Mutational analysis of a minibinder against a spider retrotransposon gag domain-containing protein

Target, from Araneoidea (possibly a single domain of the protein): MDSNLPTIPPFETGASPEEAWRHWRQDFEDYVEALRYGKEPEKTKTALFRHVCGDELQKQFRSFGLKPEGTLQQILDEFDNFFKDYQNEIYVSFKFLEMKQSREDKFSDYYSRLKSAVTEFNYGNLSDRVICDKIVQGLLDKPLQERLIRETARKAKALQVVVSYCKAAEHSKRTSPGNEW

Starting binder, 68 residues in three helices: HARRRFIEEFFEELFEFLDDALDDGDFASARFLLSLIEAPLARHPELRRHARELRRARRRFRRLIRAA

The predicted pose of the binder on its target:
Amino acid sequence: MDSNLPTIPPFETGASPEEAWRHWRQDFEDYVEALRYGKEPEKTKTALFRHVCGDELQKQFRSFGLKPEGTLQQILDEFDNFFKDYQNEIYVSFKFLEMKQSREDKFSDYYSRLKSAVTEFNYGNLSDRVICDKIVQGLLDKPLQERLIRETARKAKALQVVVSYCKAAEHSKRTSPGNEW
Amino acid sequence: HARRRFIEEFFEELFEFLDDALDDGDFASARFLLSLIEAPLARHPELRRHARELRRARRRFRRLIRAA
């Protein structure tokens, strides 16, 4: 046992968890190479990872539910995917910014696209407030948009109240087409 | 010399959009950007400058929408 080789510091989440993971993973792989562990059994390599990675990664590792006979590469791949999903949250925030109601959209079509985007990109933590504010931001009907901004600035509204308000406003316009002028 | 982190660049872009929206009186975009920034920024308490910037932008939004 190479007791004289200092261990690497445990992983610590920084301002950019994905970047912190990439750097730590490289340091860990260099450490494995320095120990000459390439030919060790997978059980030995995975035990080393669990021992040095720190409390944050140990907690996350247990939540993955990986089998004990898994390889080190399987563990590293799971963490790569986990931290990549975090980065995807940022990318998808910019995609949300661009989604708007078009002239060809009924409100229900626009809202369906937003709901599909939330589901497709696994946005599990997006609050109803963010969704409400996005709905309003992308509305084609600017007088409705302005009214909703003023009303929600005075008192927060539930998501379904905002959705119902938009549907009702659209229906009123359909029954009075001359008012669009 | 400290390297600019990816997450700092992400917030700085969002704050640029937010400032532009406030300057243009685009309150719908400003409201959305304020709510979009809040939760991710709370997960990074070390970014104190950005937290102060969010508080200032929120106050500016409230003043502007009251005046309009």

The site was largely helical. Binder helix 1 lay against target Ile90, Phe94 and Leu97. In helix 2, Phe32 packed among target Phe96, Leu97, Asp133, Lys134 and Gln137, while Arg31, Glu38 and Arg43 formed salt bridges with target Asp133, Arg129 and Glu89, respectively.

All structures and outcomes here are computed predictions, untested by experiment. Each mutant was compared with the template, the best design up to that point. Mutated residues are the binder's, and their contact partners are the target's.

(1) Glu13→Tyr + His44→Tyr left predicted target engagement comparable to the template's. In helix 1, tyrosine packed on Phe94 as glutamate had, and loop position 44 made no steady contact in either form. The pose shifted, but the template was kept.

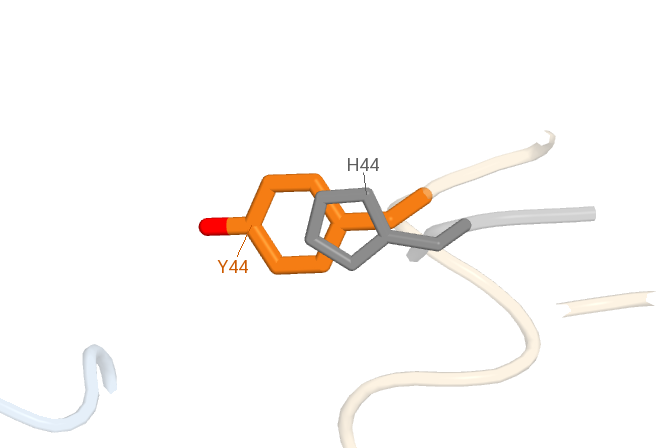
His44→Tyr, with the old binder overlaid on the new pose, the old side chain gray and the new one orange; target residues, blue in close-ups, are too distant to appear. Each close-up shows one of several predicted models, with close polar atoms joined by dashes; a bond that most other predictions lack is treated as absent in the text.

(2) The Arg31→Gly + Arg43→Gln mutant was predicted to perform worse than the template. Both helix 2 salt bridges, to Asp133 and Glu89, disappeared, as did Arg31's packing on Ile149, and the pose moved. These acidic partners probably favor positive side chains, although neither mutation was tried alone.

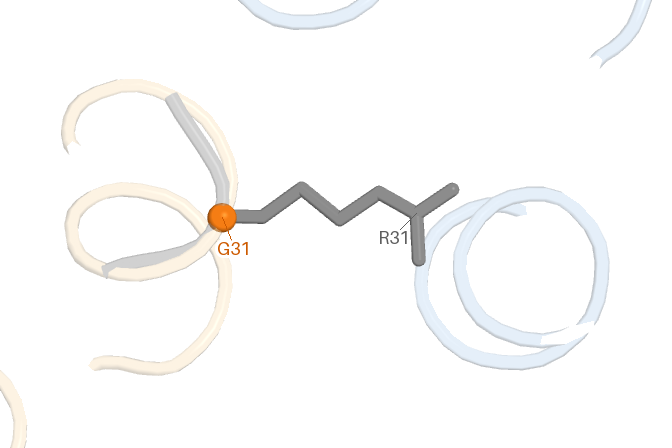
Arg31→Gly, with no target residue near enough to be drawn.

(3) For Phe6→Tyr + Leu14→Met, computed affinity did not depart from the template's. In helix 1, Tyr6 packed on Pro17 and Tyr86, whereas phenylalanine had only grazed Ile90, and Met14 newly reached Phe94 and Leu97. The added packing brought no evident benefit, and neither mutation was kept.

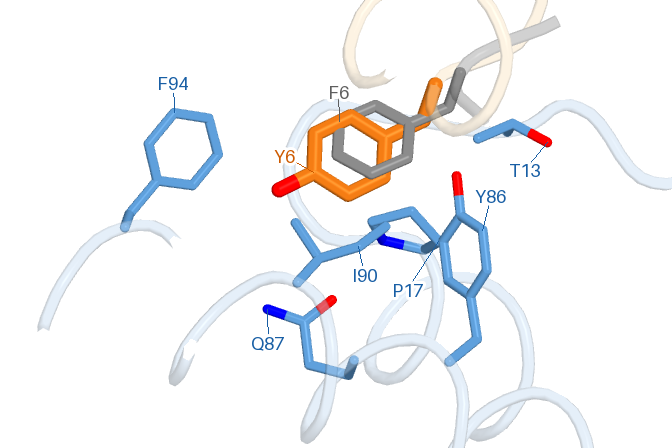
Phe6→Tyr with target Pro17, Tyr86, Ile90 and Phe94.

(4) With Ile7→Asn + Pro40→His, predicted affinity rose, and this mutant became the template. Pro40 had made no steady contact, but histidine packed on Glu89 and Tyr123 and hydrogen-bonded to Ser93 and Tyr123. Its polar ring plausibly suited this mixed surface, and removing proline may have steadied helix 2. However, Asn7 also packed more closely on Tyr86, and in the shifted pose binder His44 bonded to Glu89, so the contributions could not be separated.

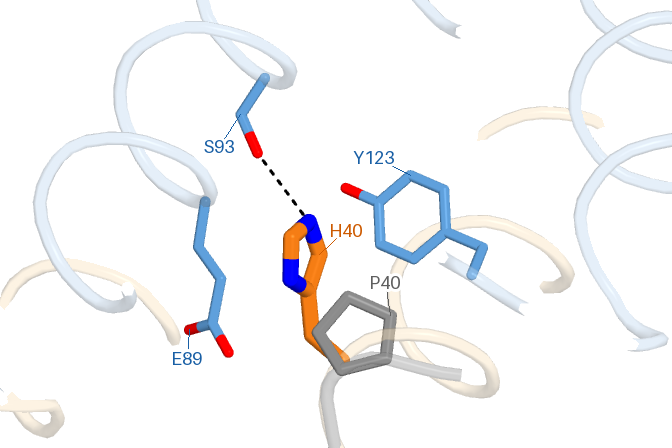
Pro40→His with target Glu89, Ser93 and Tyr123.

(5) The outcome of Phe61→Tyr + Ile65→Phe was a predicted gain in binding, and both were carried forward. In helix 3, Ile65 had only brushed Ile149 and Ala153; the larger phenylalanine packed on both and on Arg150. Tyr61 came just within reach of Ile149. Better coverage of this largely nonpolar patch was the likely benefit.

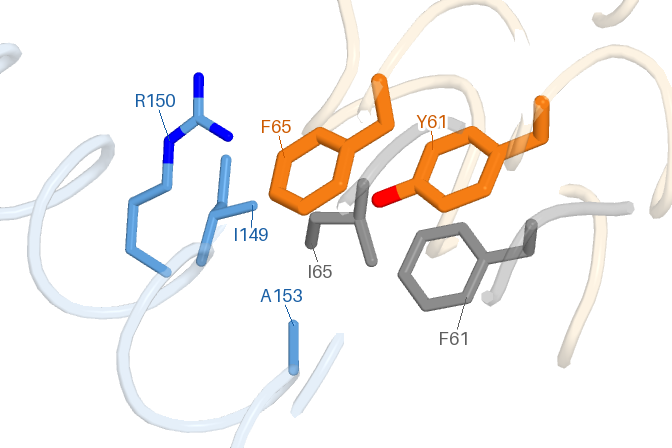
Ile65→Phe and Phe61→Tyr with target Ile149, Arg150 and Ala153.

(6) Arg4→Leu + Asn7→Gly + Phe65→Met had little effect on modelled engagement, and the template stood. Leu4 lost arginine's contact with Glu56, Gly7 gave up asparagine's hydrogen bonds to Tyr86, and Met65 retained only Ile149. New contacts, from binder Phe6 to Tyr86 and binder His40 to Glu89, may have compensated.

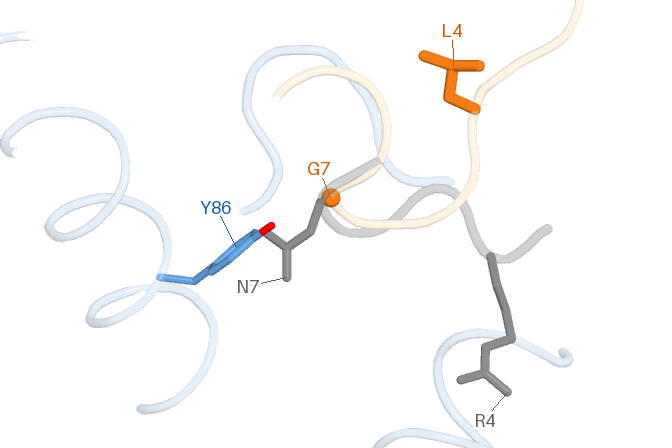
Arg4→Leu and Asn7→Gly with target Tyr86.

(7) The Arg31→Glu + Leu36→Arg + His44→Tyr mutant was predicted to perform far worse than the template. Glu31 paired with Arg129 but placed a negative charge beside Asp133, arginine's former partner. Arg36 hydrogen-bonded to Ser93 and Tyr123, which leucine had scarcely touched, while Tyr44 lost histidine's bond to Glu89. The pose shifted. Charge repulsion was a plausible cause, as was crowding a charged group into the middle of the interface.

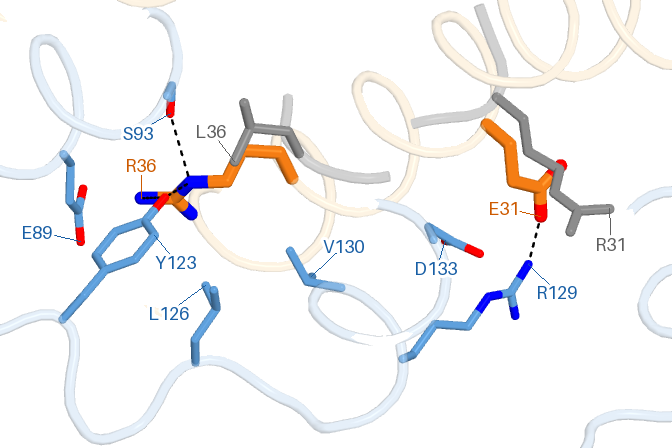
Arg31→Glu and Leu36→Arg with target Ser93, Tyr123, Arg129 and Asp133.

(8) For Phe6→Tyr + Leu14→Asn, computed affinity declined. Tyr6 kept phenylalanine's packing on Phe82 and Phe83 and added hydrogen bonds to target Thr13, Glu56 and Tyr86, yet binder Phe10 lost Ile90 and Ser93. Leu14 had lain at the edge of Leu97, whereas Asn14 skimmed Ser93. Since Tyr6 was tolerated in mutant 3, the polar asparagine may have unsettled the nonpolar face of helix 1.

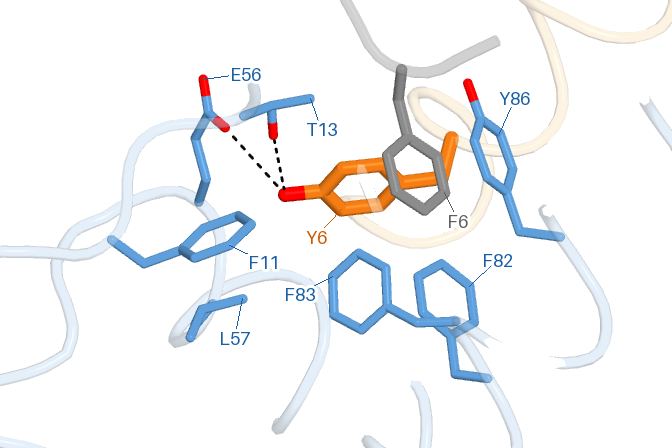
Phe6→Tyr with target Thr13, Glu56, Phe82, Phe83 and Tyr86.

(9) With Arg5→His + Asn7→Gly + Phe32→His, predicted affinity stayed level, and the template was retained. Position 5 remained peripheral, and removing Asn7's bonds to Tyr86 was again tolerated. His32 lost Leu97 and Val130 but held phenylalanine's other partners, while binder Leu36 took up Leu97. A smaller, more polar ring apparently sufficed here.

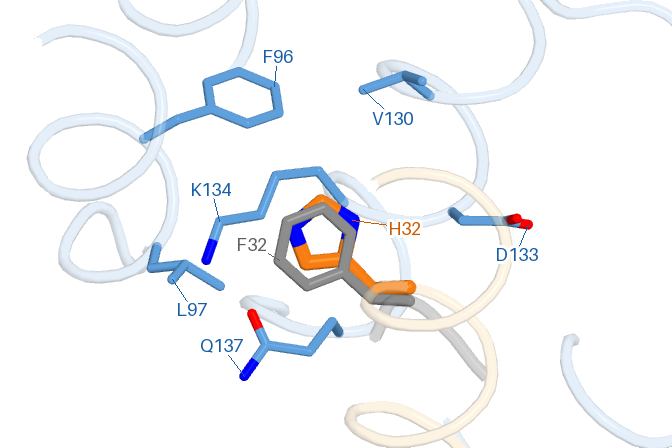
Phe32→His with target Phe96, Leu97, Val130, Asp133, Lys134 and Gln137.

(10) The outcome of Phe32→Tyr + Ser35→Phe was a large predicted loss of binding. Tyr32 kept most of its partners, but Phe35, lying on Arg129 and Val130, forfeited serine's hydrogen bond to Asp133. The pose shifted, and binder Arg31 no longer packed on Asp133. Added bulk at either position may have displaced helix 2.

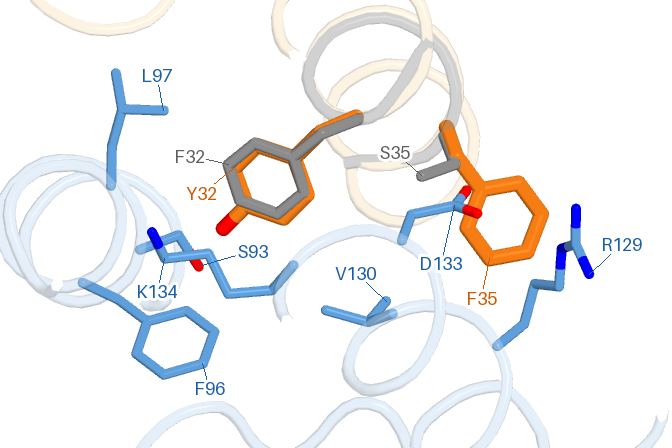
Phe32→Tyr and Ser35→Phe with target Phe96, Leu97, Arg129, Val130 and Asp133.

(11) Phe6→Met + Asn7→Ile + Glu13→Thr improved modelled engagement, giving a new template. Met6 packed on Tyr86 instead of Phe82 and Phe83, the restored Ile7 gave up the bonds to Tyr86, and Thr13 stayed on Phe94. Binder Leu36 and Ala39 settled against Tyr123. A less polar helix 1 may have suited this surface, but the contacts did not clearly explain the gain.

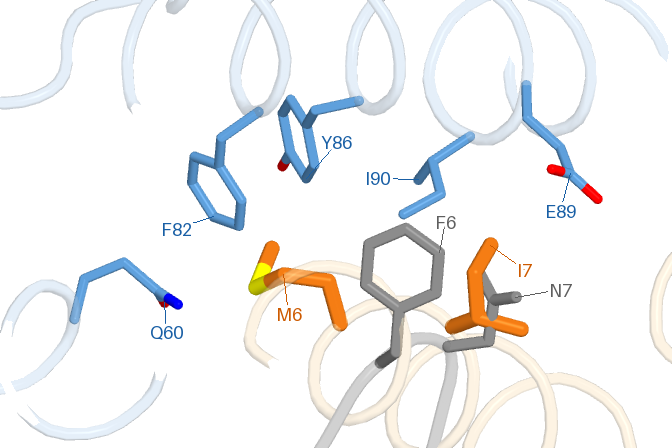
Phe6→Met and Asn7→Ile with target Phe82, Tyr86, Glu89 and Ile90.

(12) The Phe10→Met + Arg43→Gln mutant was predicted to perform worse than the template. Met10 held Ile90 and Phe94 but lost Ser93. Gln43 lost both the Glu89 salt bridge and packing on Phe121, and neighboring helix 2 contacts loosened. As in mutant 2, the missing positive charge was a likely contributor.

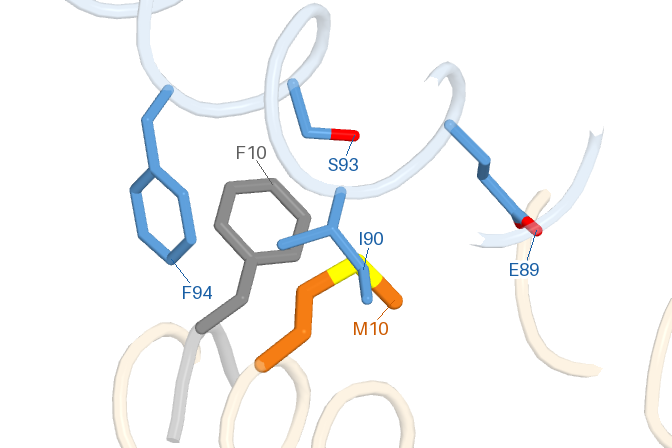
Phe10→Met with target Glu89, Ile90, Ser93 and Phe94.

(13) For Asp23→Ser + Ser35→Val, computed affinity matched the template's, and neither was adopted. Position 23, in helix 1, stayed clear of the target. Val35 exchanged serine's hydrogen bond to Asp133 for packing on Val130 and Asp133, keeping Arg129. That bond therefore seemed dispensable, pointing to bulk as the problem in mutant 10.

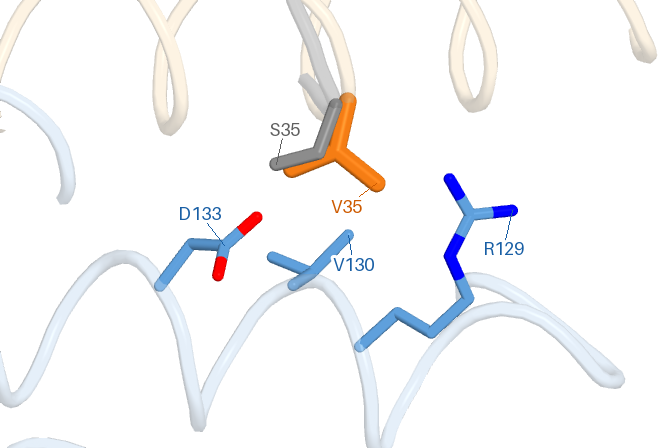
Ser35→Val with target Arg129, Val130 and Asp133.

(14) With Ser35→Val + Leu64→Val, predicted affinity was essentially unchanged, as was the choice of template. Val35 made the same exchange as before, and position 64, in helix 3, had no steady contact in either form.

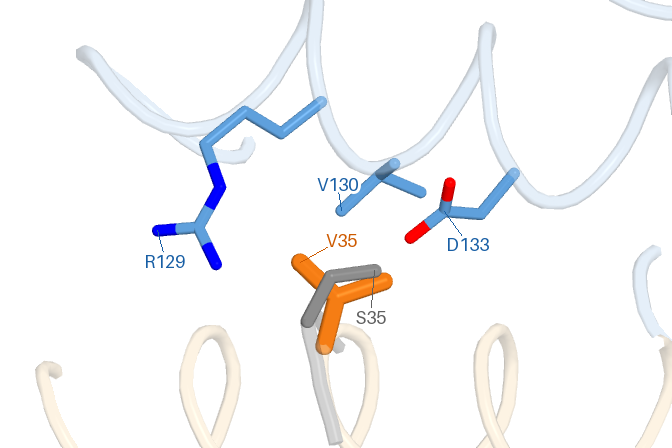
Ser35→Val beside target Arg129, Val130 and Asp133.

(15) The outcome of Phe27→Tyr + Arg43→Glu + Tyr61→Arg was a large predicted loss of binding. In helix 2, Tyr27 packed more closely on Ile149, but binder Ala28 and Arg31 lost that residue, and Arg61 gave up tyrosine's slight contact with it. Glu43 turned the Glu89 salt bridge into a like-charge encounter, probably a major liability.

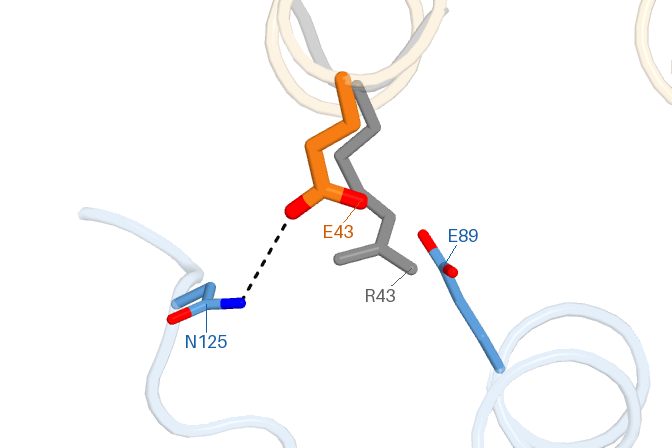
Arg43→Glu with target Glu89 and Asn125.

(16) Phe10→Asn + Phe27→Met reduced modelled engagement. Asn10 hydrogen-bonded to Glu89 and kept Ile90, but lost Ser93 and Phe94. Position 27 remained marginal to Ile149. A small polar side chain was probably a poor substitute for a ring on this hydrophobic surface.

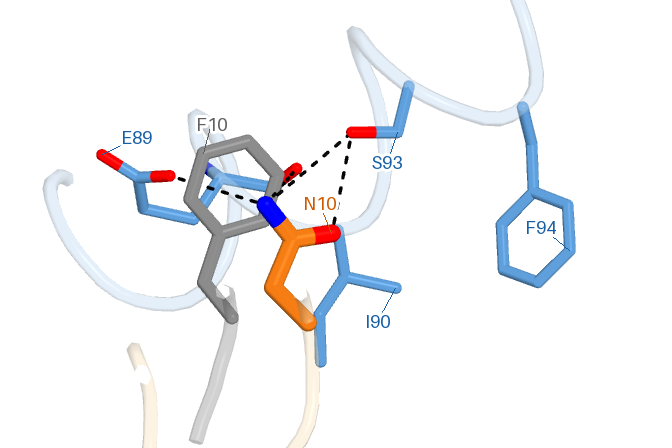
Phe10→Asn with target Glu89, Ile90, Ser93 and Phe94.

The best design overall was mutant 11, predicted to bind far better than the start and modelled with a confident interface. It carried Phe6→Met + Glu13→Thr + Pro40→His + Phe61→Tyr + Ile65→Phe, with position 7 back at isoleucine.

Final binder: HARRRMIEEFFETLFEFLDDALDDGDFASARFLLSLIEAHLARHPELRRHARELRRARRRYRRLFRAA

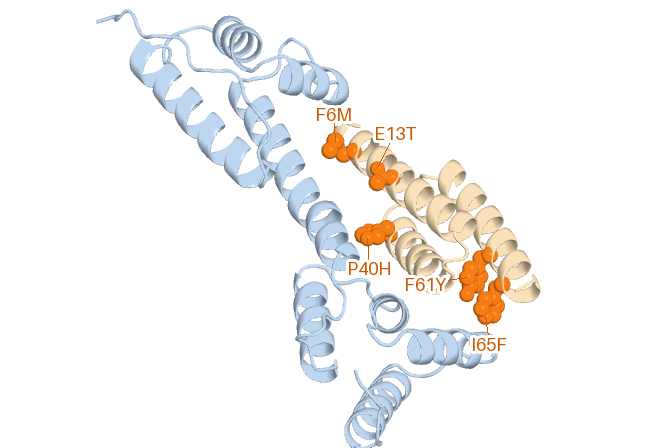
The final complex, with the target pale blue, the binder pale orange and side chains that differ from the start as orange spheres.

Although mutations were always tried in combination, the predictions favored a consistent pattern. The target's Ile90, Phe94 and Leu97 surface called for hydrophobic partners, with Phe10 and Phe17 in the binder. Target Asp133 and Glu89 favored Arg31 and Arg43, and the Glu89, Ser93 and Tyr123 region suited the hydrogen-bonding ring of His40. Binder position 32 accepted phenylalanine or histidine, position 35 a small residue such as serine or valine, and position 65 phenylalanine or methionine against target Ile149. On the binder, the predictions argued against neutral or acidic residues at 31 and 43, added bulk at 32 and 35 together and, less certainly, asparagine at 10 or 14 and arginine at 36.